Editing a minibinder against a heavy-metal-binding protein

The site on this heavy-metal-binding protein poses a mixed chemical problem. A strand offers backbone hydrogen bonds among greasy side chains, while the helix beside it mixes nonpolar groups with amides and charges. A partner has to cover the nonpolar surface without leaving polar groups buried and unpaired.

Target sequence: MPKRGGTTMILTTTDSIQGKNVSQYLGIVASVILTVLPGGNKMMGNAIDNFTKQAQDDLEKKAAKLGADAVIGLKFATQGNNFMLLGTAVKLS

Starting binder, 93 residues: QLNERKDRADAKHASELKGAKTMDEFKDVMKRIAKFRGIDIDVDDVFDKIKDYLDFDPEGGGYFVSINADDPEVDDDVIELVLELQEIYQEAQ

The predicted pose of the binder on its target:
Amino acid sequence: MPKRGGTTMILTTTDSIQGKNVSQYLGIVASVILTVLPGGNKMMGNAIDNFTKQAQDDLEKKAAKLGADAVIGLKFATQGNNFMLLGTAVKLS
Amino acid sequence: QLNERKDRADAKHASELKGAKTMDEFKDVMKRIAKFRGIDIDVDDVFDKIKDYLDFDPEGGGYFVSINADDPEVDDDVIELVLELQEIYQEAQ
């Protein structure tokens, strides 16, 4: 299956993409997921994959509105009951 | 004192949410929470909406809630209930 729907955007935790140059920095994009995890730490494994998927989809939409080719420097954070994902939207050349 | 009674109830409700193995059980706990906290929400209606944001975690043995805070399609009543549930876990953790 071609990866055309919603996944044409490169998302990475690294500051660079091999073989590509950042031609423009477009700004920070972030996504916040509100969570309730009754299972606590035991529940975290599968729940994180779910949160990450939701947050990545949201970041792709936000970065696309800015005209980005990629989101680099992705960082994951939790604070209390919230899961946060943020990165820098860029154009590549 | 009211704060001590609230703390004990929050701990009990957090344990009950953790132990809920079916959506009906999870909903029943939500009803008890709403009654105790005096929340003026139609829990049956809100639950029909929130169930789209519930997932079962077999590793954790229960349900968790995850909602994109910025999603305009998420009903405000659902957000309000999730924030109330988060308060229970903040108190119990």

Every structure and every effect on binding described here is computed by prediction, and none is measured.

At the start, the binder's second strand pairs with the target's strand at Val32, Leu34 and Val36. The binder's fourth helix covers target Leu34, Val36 and Pro38, and side chains from its strands reach the target helix running through Met43, Asn46, Asn50 and Gln54. Each step edits the current lead, the best binder so far.

The first step changes Asp57 to Asn, in the binder's first strand. Against the current lead, this variant loses on predicted affinity. Asp57 rests against target Met43 and Asn46 and hydrogen-bonds to the latter, whereas Asn only grazes them. The two side chains are nearly the same size, so the carboxylate is probably the better acceptor for the target's amide. Asp57 stays.

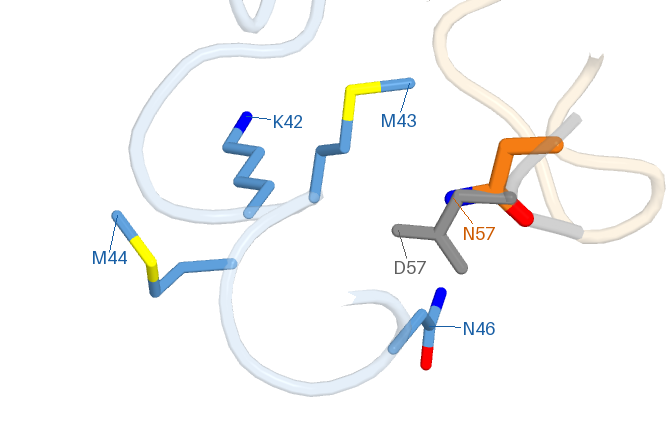
Asp57 to Asn near target Met43 and Asn46, with the old side chain gray, the new one orange and target residues blue. These views use one predicted model apiece and draw its polar contacts as dashes; the discussion ignores those that don't recur across predictions.

Grafting Asp57 to Tyr and Leu85 to Phe onto the current lead greatly loosens its predicted grip. No reliable bound arrangement emerges, so the new contacts cannot be read. One ring replaces the partner of target Asn46, and the other replaces a fourth-helix leucine lying on target Val36. Either could crowd the interface, and both are dropped.

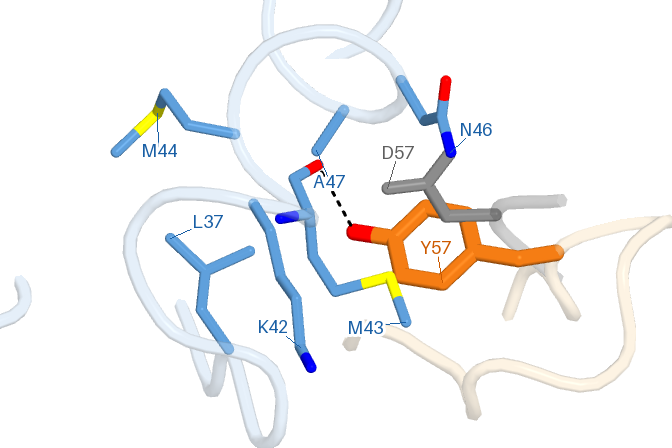
Asp57 to Tyr, with target Met43, Asn46 and Ala47.

With Val65 to Tyr, the binder is predicted to grip the target far worse. Val65, in the second strand, pairs its backbone with target Val36 and leans its side chain on that residue. The Tyr variant cannot be placed with confidence, which suggests that a large ring does not fit where the strands meet. Val65 is kept.

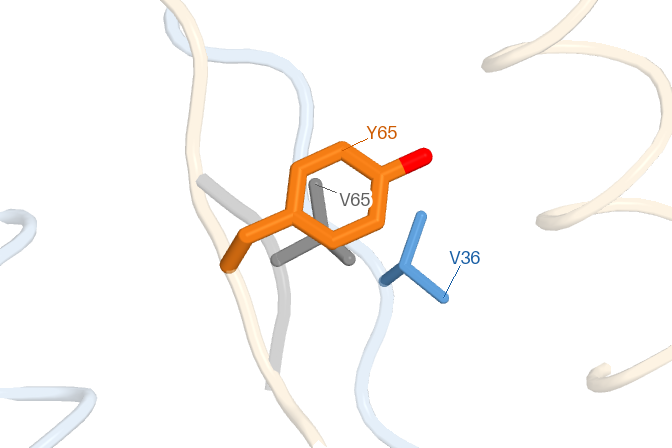
Val65 to Tyr beside target Val36.

The next step makes Phe64 to Tyr, and predicted affinity rises relative to the current lead. This second-strand ring lies against target Leu37, Met43, Ala47, Asn50 and Phe51. Tyr keeps the nonpolar contacts and turns the one with Asn50 into a hydrogen bond. A hydroxyl seems well suited to a greasy pocket with an amide at its rim. The Tyr64 variant becomes the current lead.

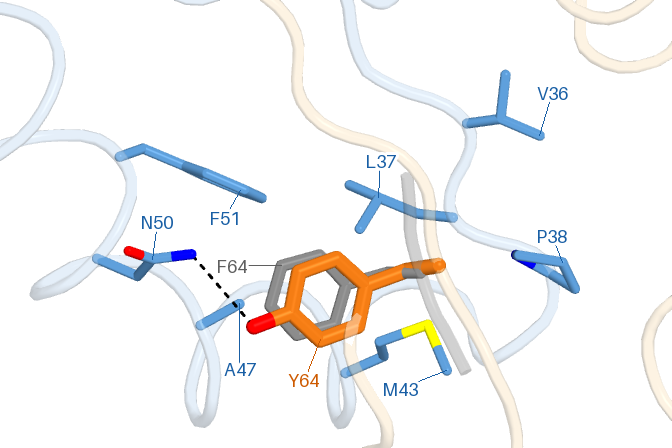
Phe64 to Tyr among target Leu37, Met43, Ala47, Asn50 and Phe51.

Against the current lead, the Asp57 to Gln variant loses on modelled affinity. Gln still touches target Met43 but makes no hydrogen bond to Asn46. Binder Tyr63 gains contact with target Pro38, while binder Leu17, Asp55 and Ile79 let go of target Pro38, Asn50 and Leu34, respectively. A longer amide apparently replaces the carboxylate no better than a short one, and the edit is discarded.

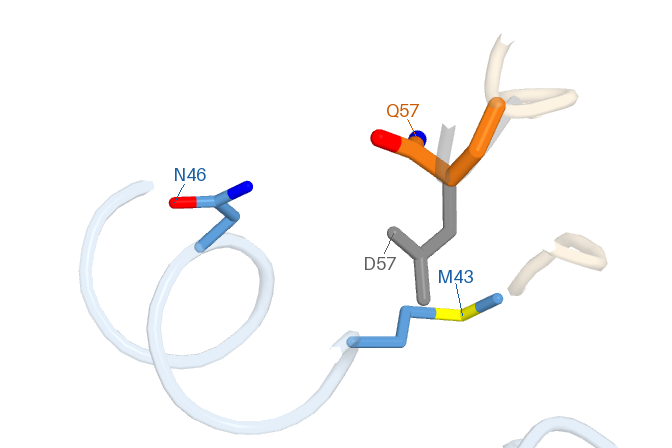
Asp57 to Gln, with target Met43 and Asn46.

Adding Phe26 to Tyr and Glu91 to Asp loosens the current lead's computed grip. In the second helix, Phe26 skims target Pro38 and Tyr skims target Val36 instead. Position 91, in the fourth helix, has no lasting contact either way. Binder Leu17 and Lys18 leave target Pro38 and binder Asp55 loses target Asn50, though other contacts form. Neither edit's own contacts explain the loss, and neither is kept.

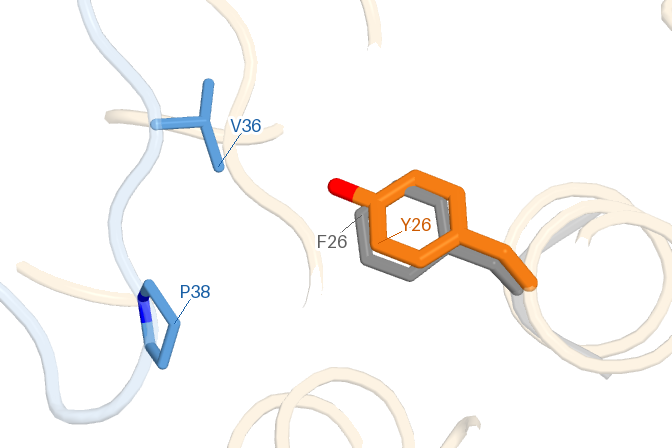
Phe26 to Tyr, with target Val36 and Pro38.

With Gly62 to Ile, the binder is expected to grip the target worse. Gly62, in the second strand, hardly reaches target Met43, while Ile settles against both Met43 and Pro38. Added contact is therefore no guarantee of a gain. Glycine may allow a backbone shape that a branched residue resists, and it remains.

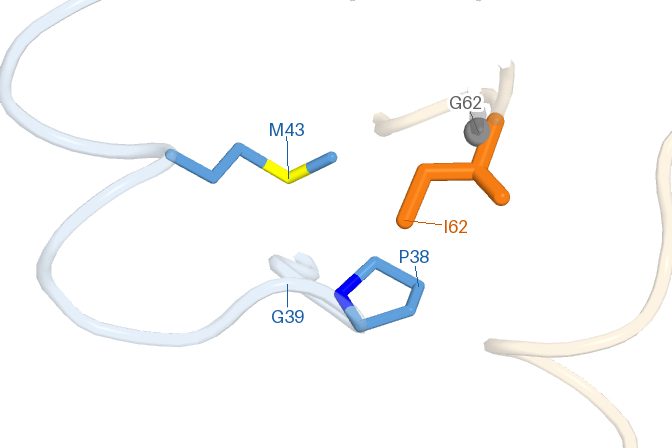
Gly62 to Ile near target Pro38, Gly39 and Met43.

The following step pairs Gly62 to Ser with Asp70 to Ser, and predicted affinity falls. Ser62 gains a hydrogen bond to the backbone of target Gly39. In the loop after the second strand, Asp70 forms a salt bridge with target Lys62 while sitting near the like charge of target Asp58. Ser70 removes that repulsion but has only a hydrogen bond to the lysine, and binder Ile79 slips off target Leu34. Losing the glycine or the charge pair could be responsible. Both edits are set aside.

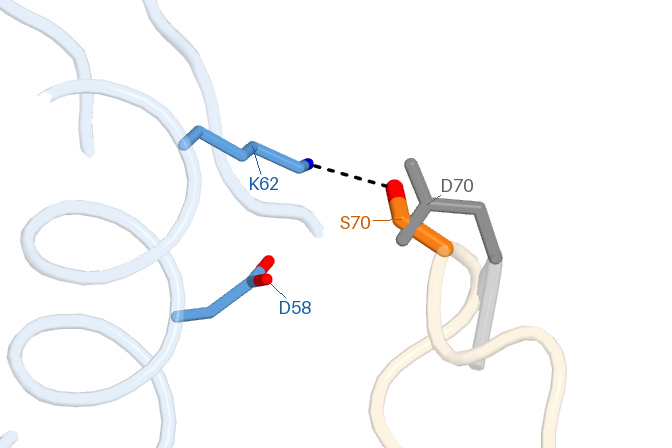
Asp70 to Ser, with target Asp58 and Lys62.

Against the current lead, the Tyr63 to Arg variant loses heavily on predicted affinity. Tyr63, in the second strand, only brushes target Pro38 and Met43, yet Arg yields no trustworthy complex. Such light contacts do not account for the result. The ring may support the binder's own fold, and it stays.

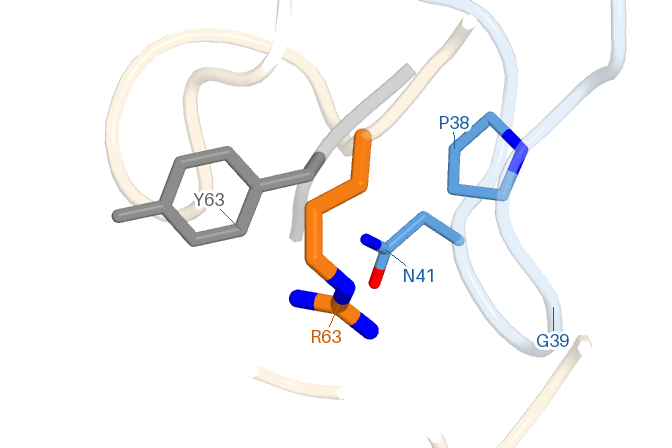
Tyr63 to Arg near target Pro38, Gly39 and Asn41.

Grafting Asp57 to Ser and Ile67 to Ala onto the current lead weakens its modelled hold. Ser57 touches target Met43 but loses Asn46. Ala67 preserves the second strand's backbone bond to target Leu34, while binder Tyr64 loses target Met43 and binder Asn68 no longer rests on target Asp58. The missing bond to Asn46 echoes the Asn and Gln variants, though the smaller side chain at 67 may also cost something. The pair is dropped.

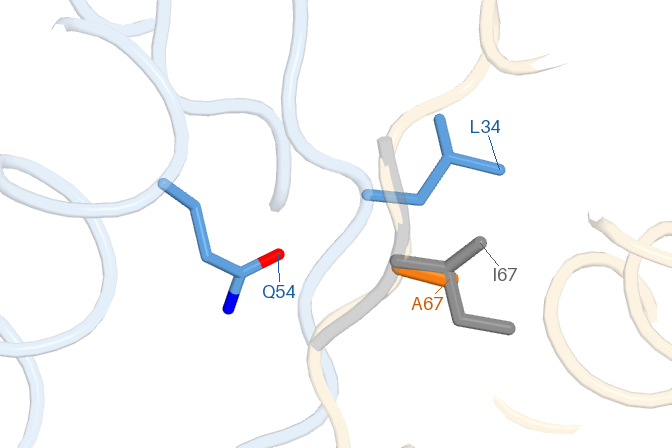
Ile67 to Ala, with target Leu34 and Gln54.

With Asp55 to His and Tyr89 to Val, the binder is predicted to grip the target better. In the first strand, His55 gives up the hydrogen bond that Asp made to target Asn50 and finds no steady partner. In the fourth helix, Val89 keeps target Pro38 but no longer reaches Val36. Binder Asn68 gains a hydrogen bond to target Gln54, while binder Asp57 leaves target Met43 and binder Gln86 loses its backbone bond to target Asn81. The contacts do not readily explain the gain, although the smaller Val may let the binder settle differently. Neither edit can be credited alone, and both enter the current lead.

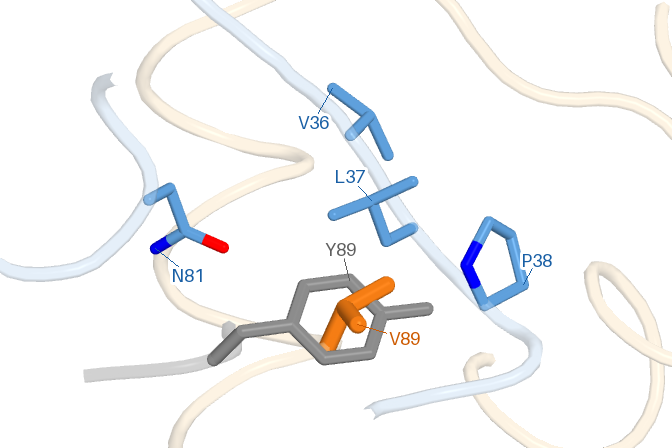
Tyr89 to Val, with target Val36, Leu37, Pro38 and Asn81.

The next variant carries Tyr63 to Leu and Ala69 to Trp, and its computed affinity drops sharply. Leu63 grazes target Leu37 in place of Pro38 and Met43. Ala69, in the loop ending the second strand, bonds to the backbone of target Val32 and touches Val32 and Leu34. Trp retains only the packing on Val32. Its bulk may pry open this end of the strand pairing, but removing Tyr63 may matter too. Neither edit survives.

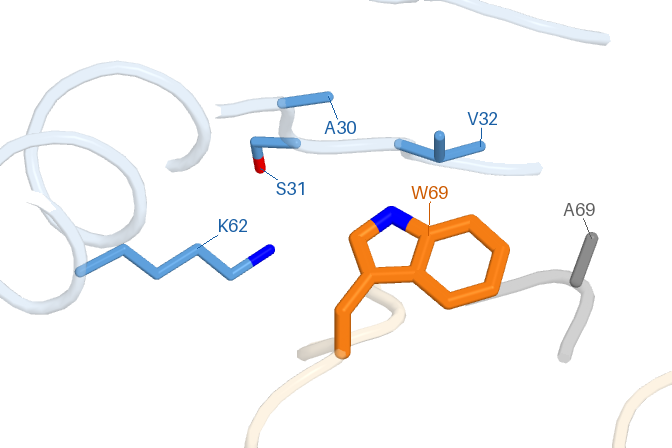
Ala69 to Trp near target Ser31, Val32 and Lys62, with the old binder laid onto the new pose.

Against the current lead, the variant with Ile39 to Leu and Val65 to Leu roughly ties on predicted affinity. Loop position 39 makes no steady contact with either side chain. Leu65 keeps both the backbone bond and the packing with target Val36, with some shuffling of contacts elsewhere. This spot appears to accept a somewhat larger aliphatic group, in contrast to the Tyr ring. The current lead stands.

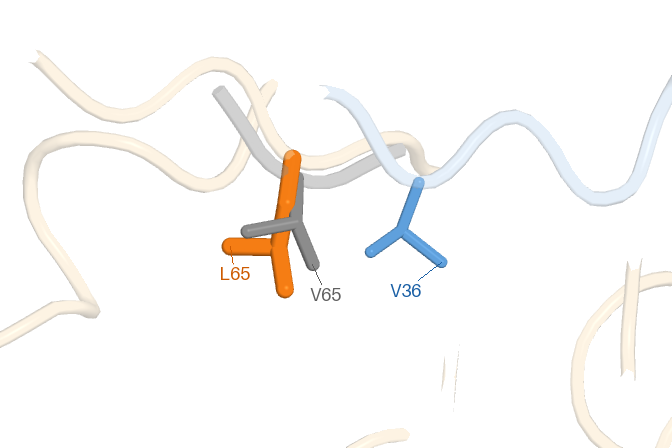
Val65 to Leu beside target Val36.

Grafting Ala69 to Glu onto the current lead leaves its expected grip about unchanged. Glu preserves the backbone bond to target Val32 and the contacts with Val32 and Leu34. A flexible chain can presumably turn its charge toward water, so this position need not be tiny. With no gain, Ala69 stays.

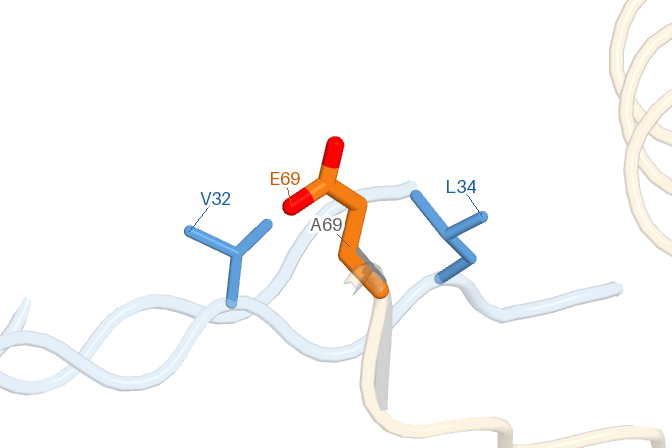
Ala69 to Glu, with target Val32 and Leu34.

With Phe26 to Trp, the binder grips the target about the same in the prediction. Neither ring holds a contact with the target in this setting, so the extra aromatic surface has nothing to cover. The edit is not carried forward.

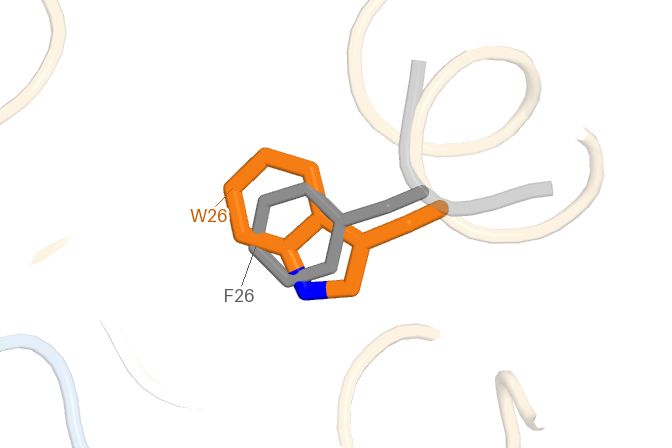
Phe26 to Trp, with no target residue close enough to be drawn.

Another step makes Gln90 to Thr, and modelled affinity about matches the current lead. Both side chains hydrogen-bond from the fourth helix to Asn81 in a target loop. A hydroxyl appears to serve as well as an amide here. Gln90 is retained.

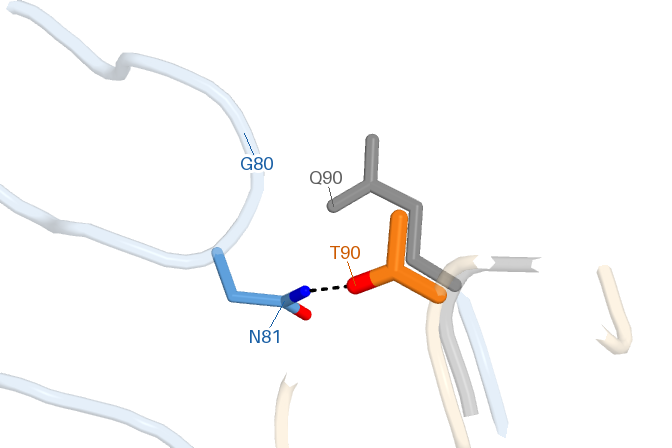
Gln90 to Thr near target Gly80 and Asn81.

Against the current lead, the Asp70 to Asn variant loses on predicted affinity. The salt bridge to target Lys62 disappears, and Asn only skirts that residue and target Asp58. Binder Asn68 also switches its hydrogen bond from target Gln54 to Asp58. The attraction to the lysine seems to outweigh the nearby repulsion, which fits the earlier variant containing Ser70. Asp70 stays.

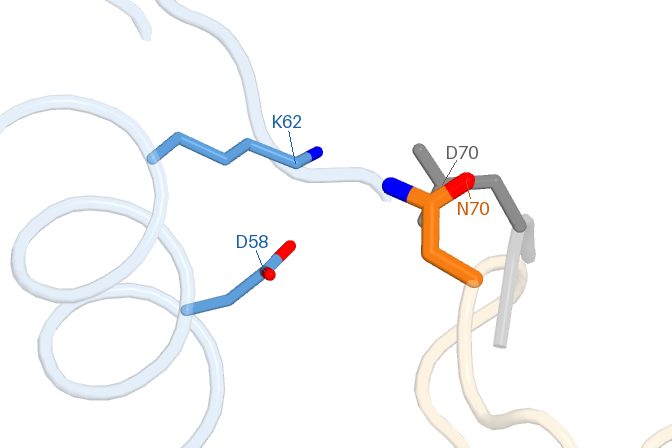
Asp70 to Asn, with target Asp58 and Lys62.

Putting Leu85 to His on the current lead greatly loosens its computed grip. Leu85 sits on target Val36, whereas His scarcely meets it. A flat, polar ring is probably a poor cover for this greasy spot. The earlier variant containing Phe85 also fared badly, though alongside another edit. Leu85 is kept.

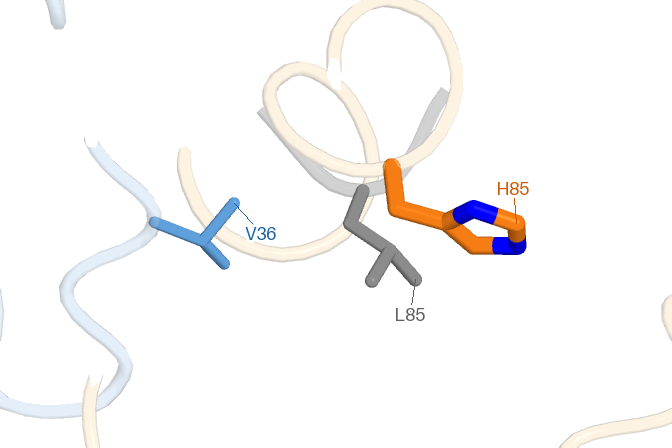
Leu85 to His beside target Val36.

The best design overall carries Asp55 to His, Phe64 to Tyr and Tyr89 to Val. It is predicted to bind far better than the starting binder, and its modelled interface is confident.

Final sequence: QLNERKDRADAKHASELKGAKTMDEFKDVMKRIAKFRGIDIDVDDVFDKIKDYLHFDPEGGGYYVSINADDPEVDDDVIELVLELQEIVQEAQ

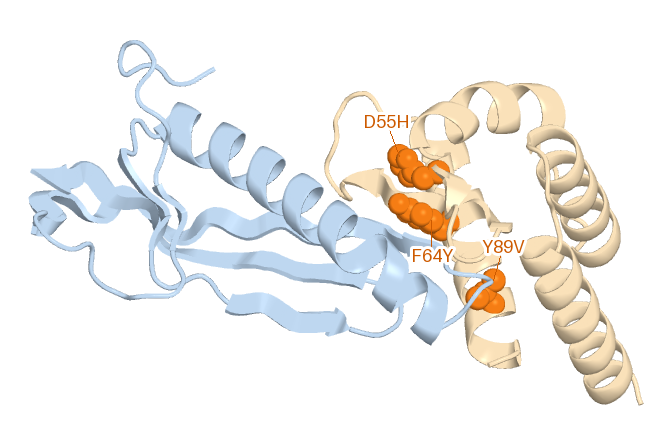
The whole final complex, with the target pale blue, the binder pale orange and the side chains that differ from the start as orange spheres.

The predictions favor a binder whose positions 65, 67 and 69 pair with the backbone of target Val36, Leu34 and Val32. Aliphatic side chains cover that strand, with Val or Leu at 65 and Leu85 on target Val36, and Ile79 and Val82 on target Leu34. Binder Tyr64 suits the pocket at target Leu37, Met43, Ala47 and Phe51 while bonding to Asn50. Carboxylates are preferred at binder 57 and 70, facing target Asn46 and Lys62, and either Gln or Thr at 90 serves target Asn81. Val89 on target Pro38 and His55 are supported only as a pair.

The same predictions argue against Tyr at binder 65, His at 85, neutral replacements for either carboxylate, and giving up Gly62 or Tyr63, however slight their contacts look. Trp69 is suspect, but was tried only with another edit.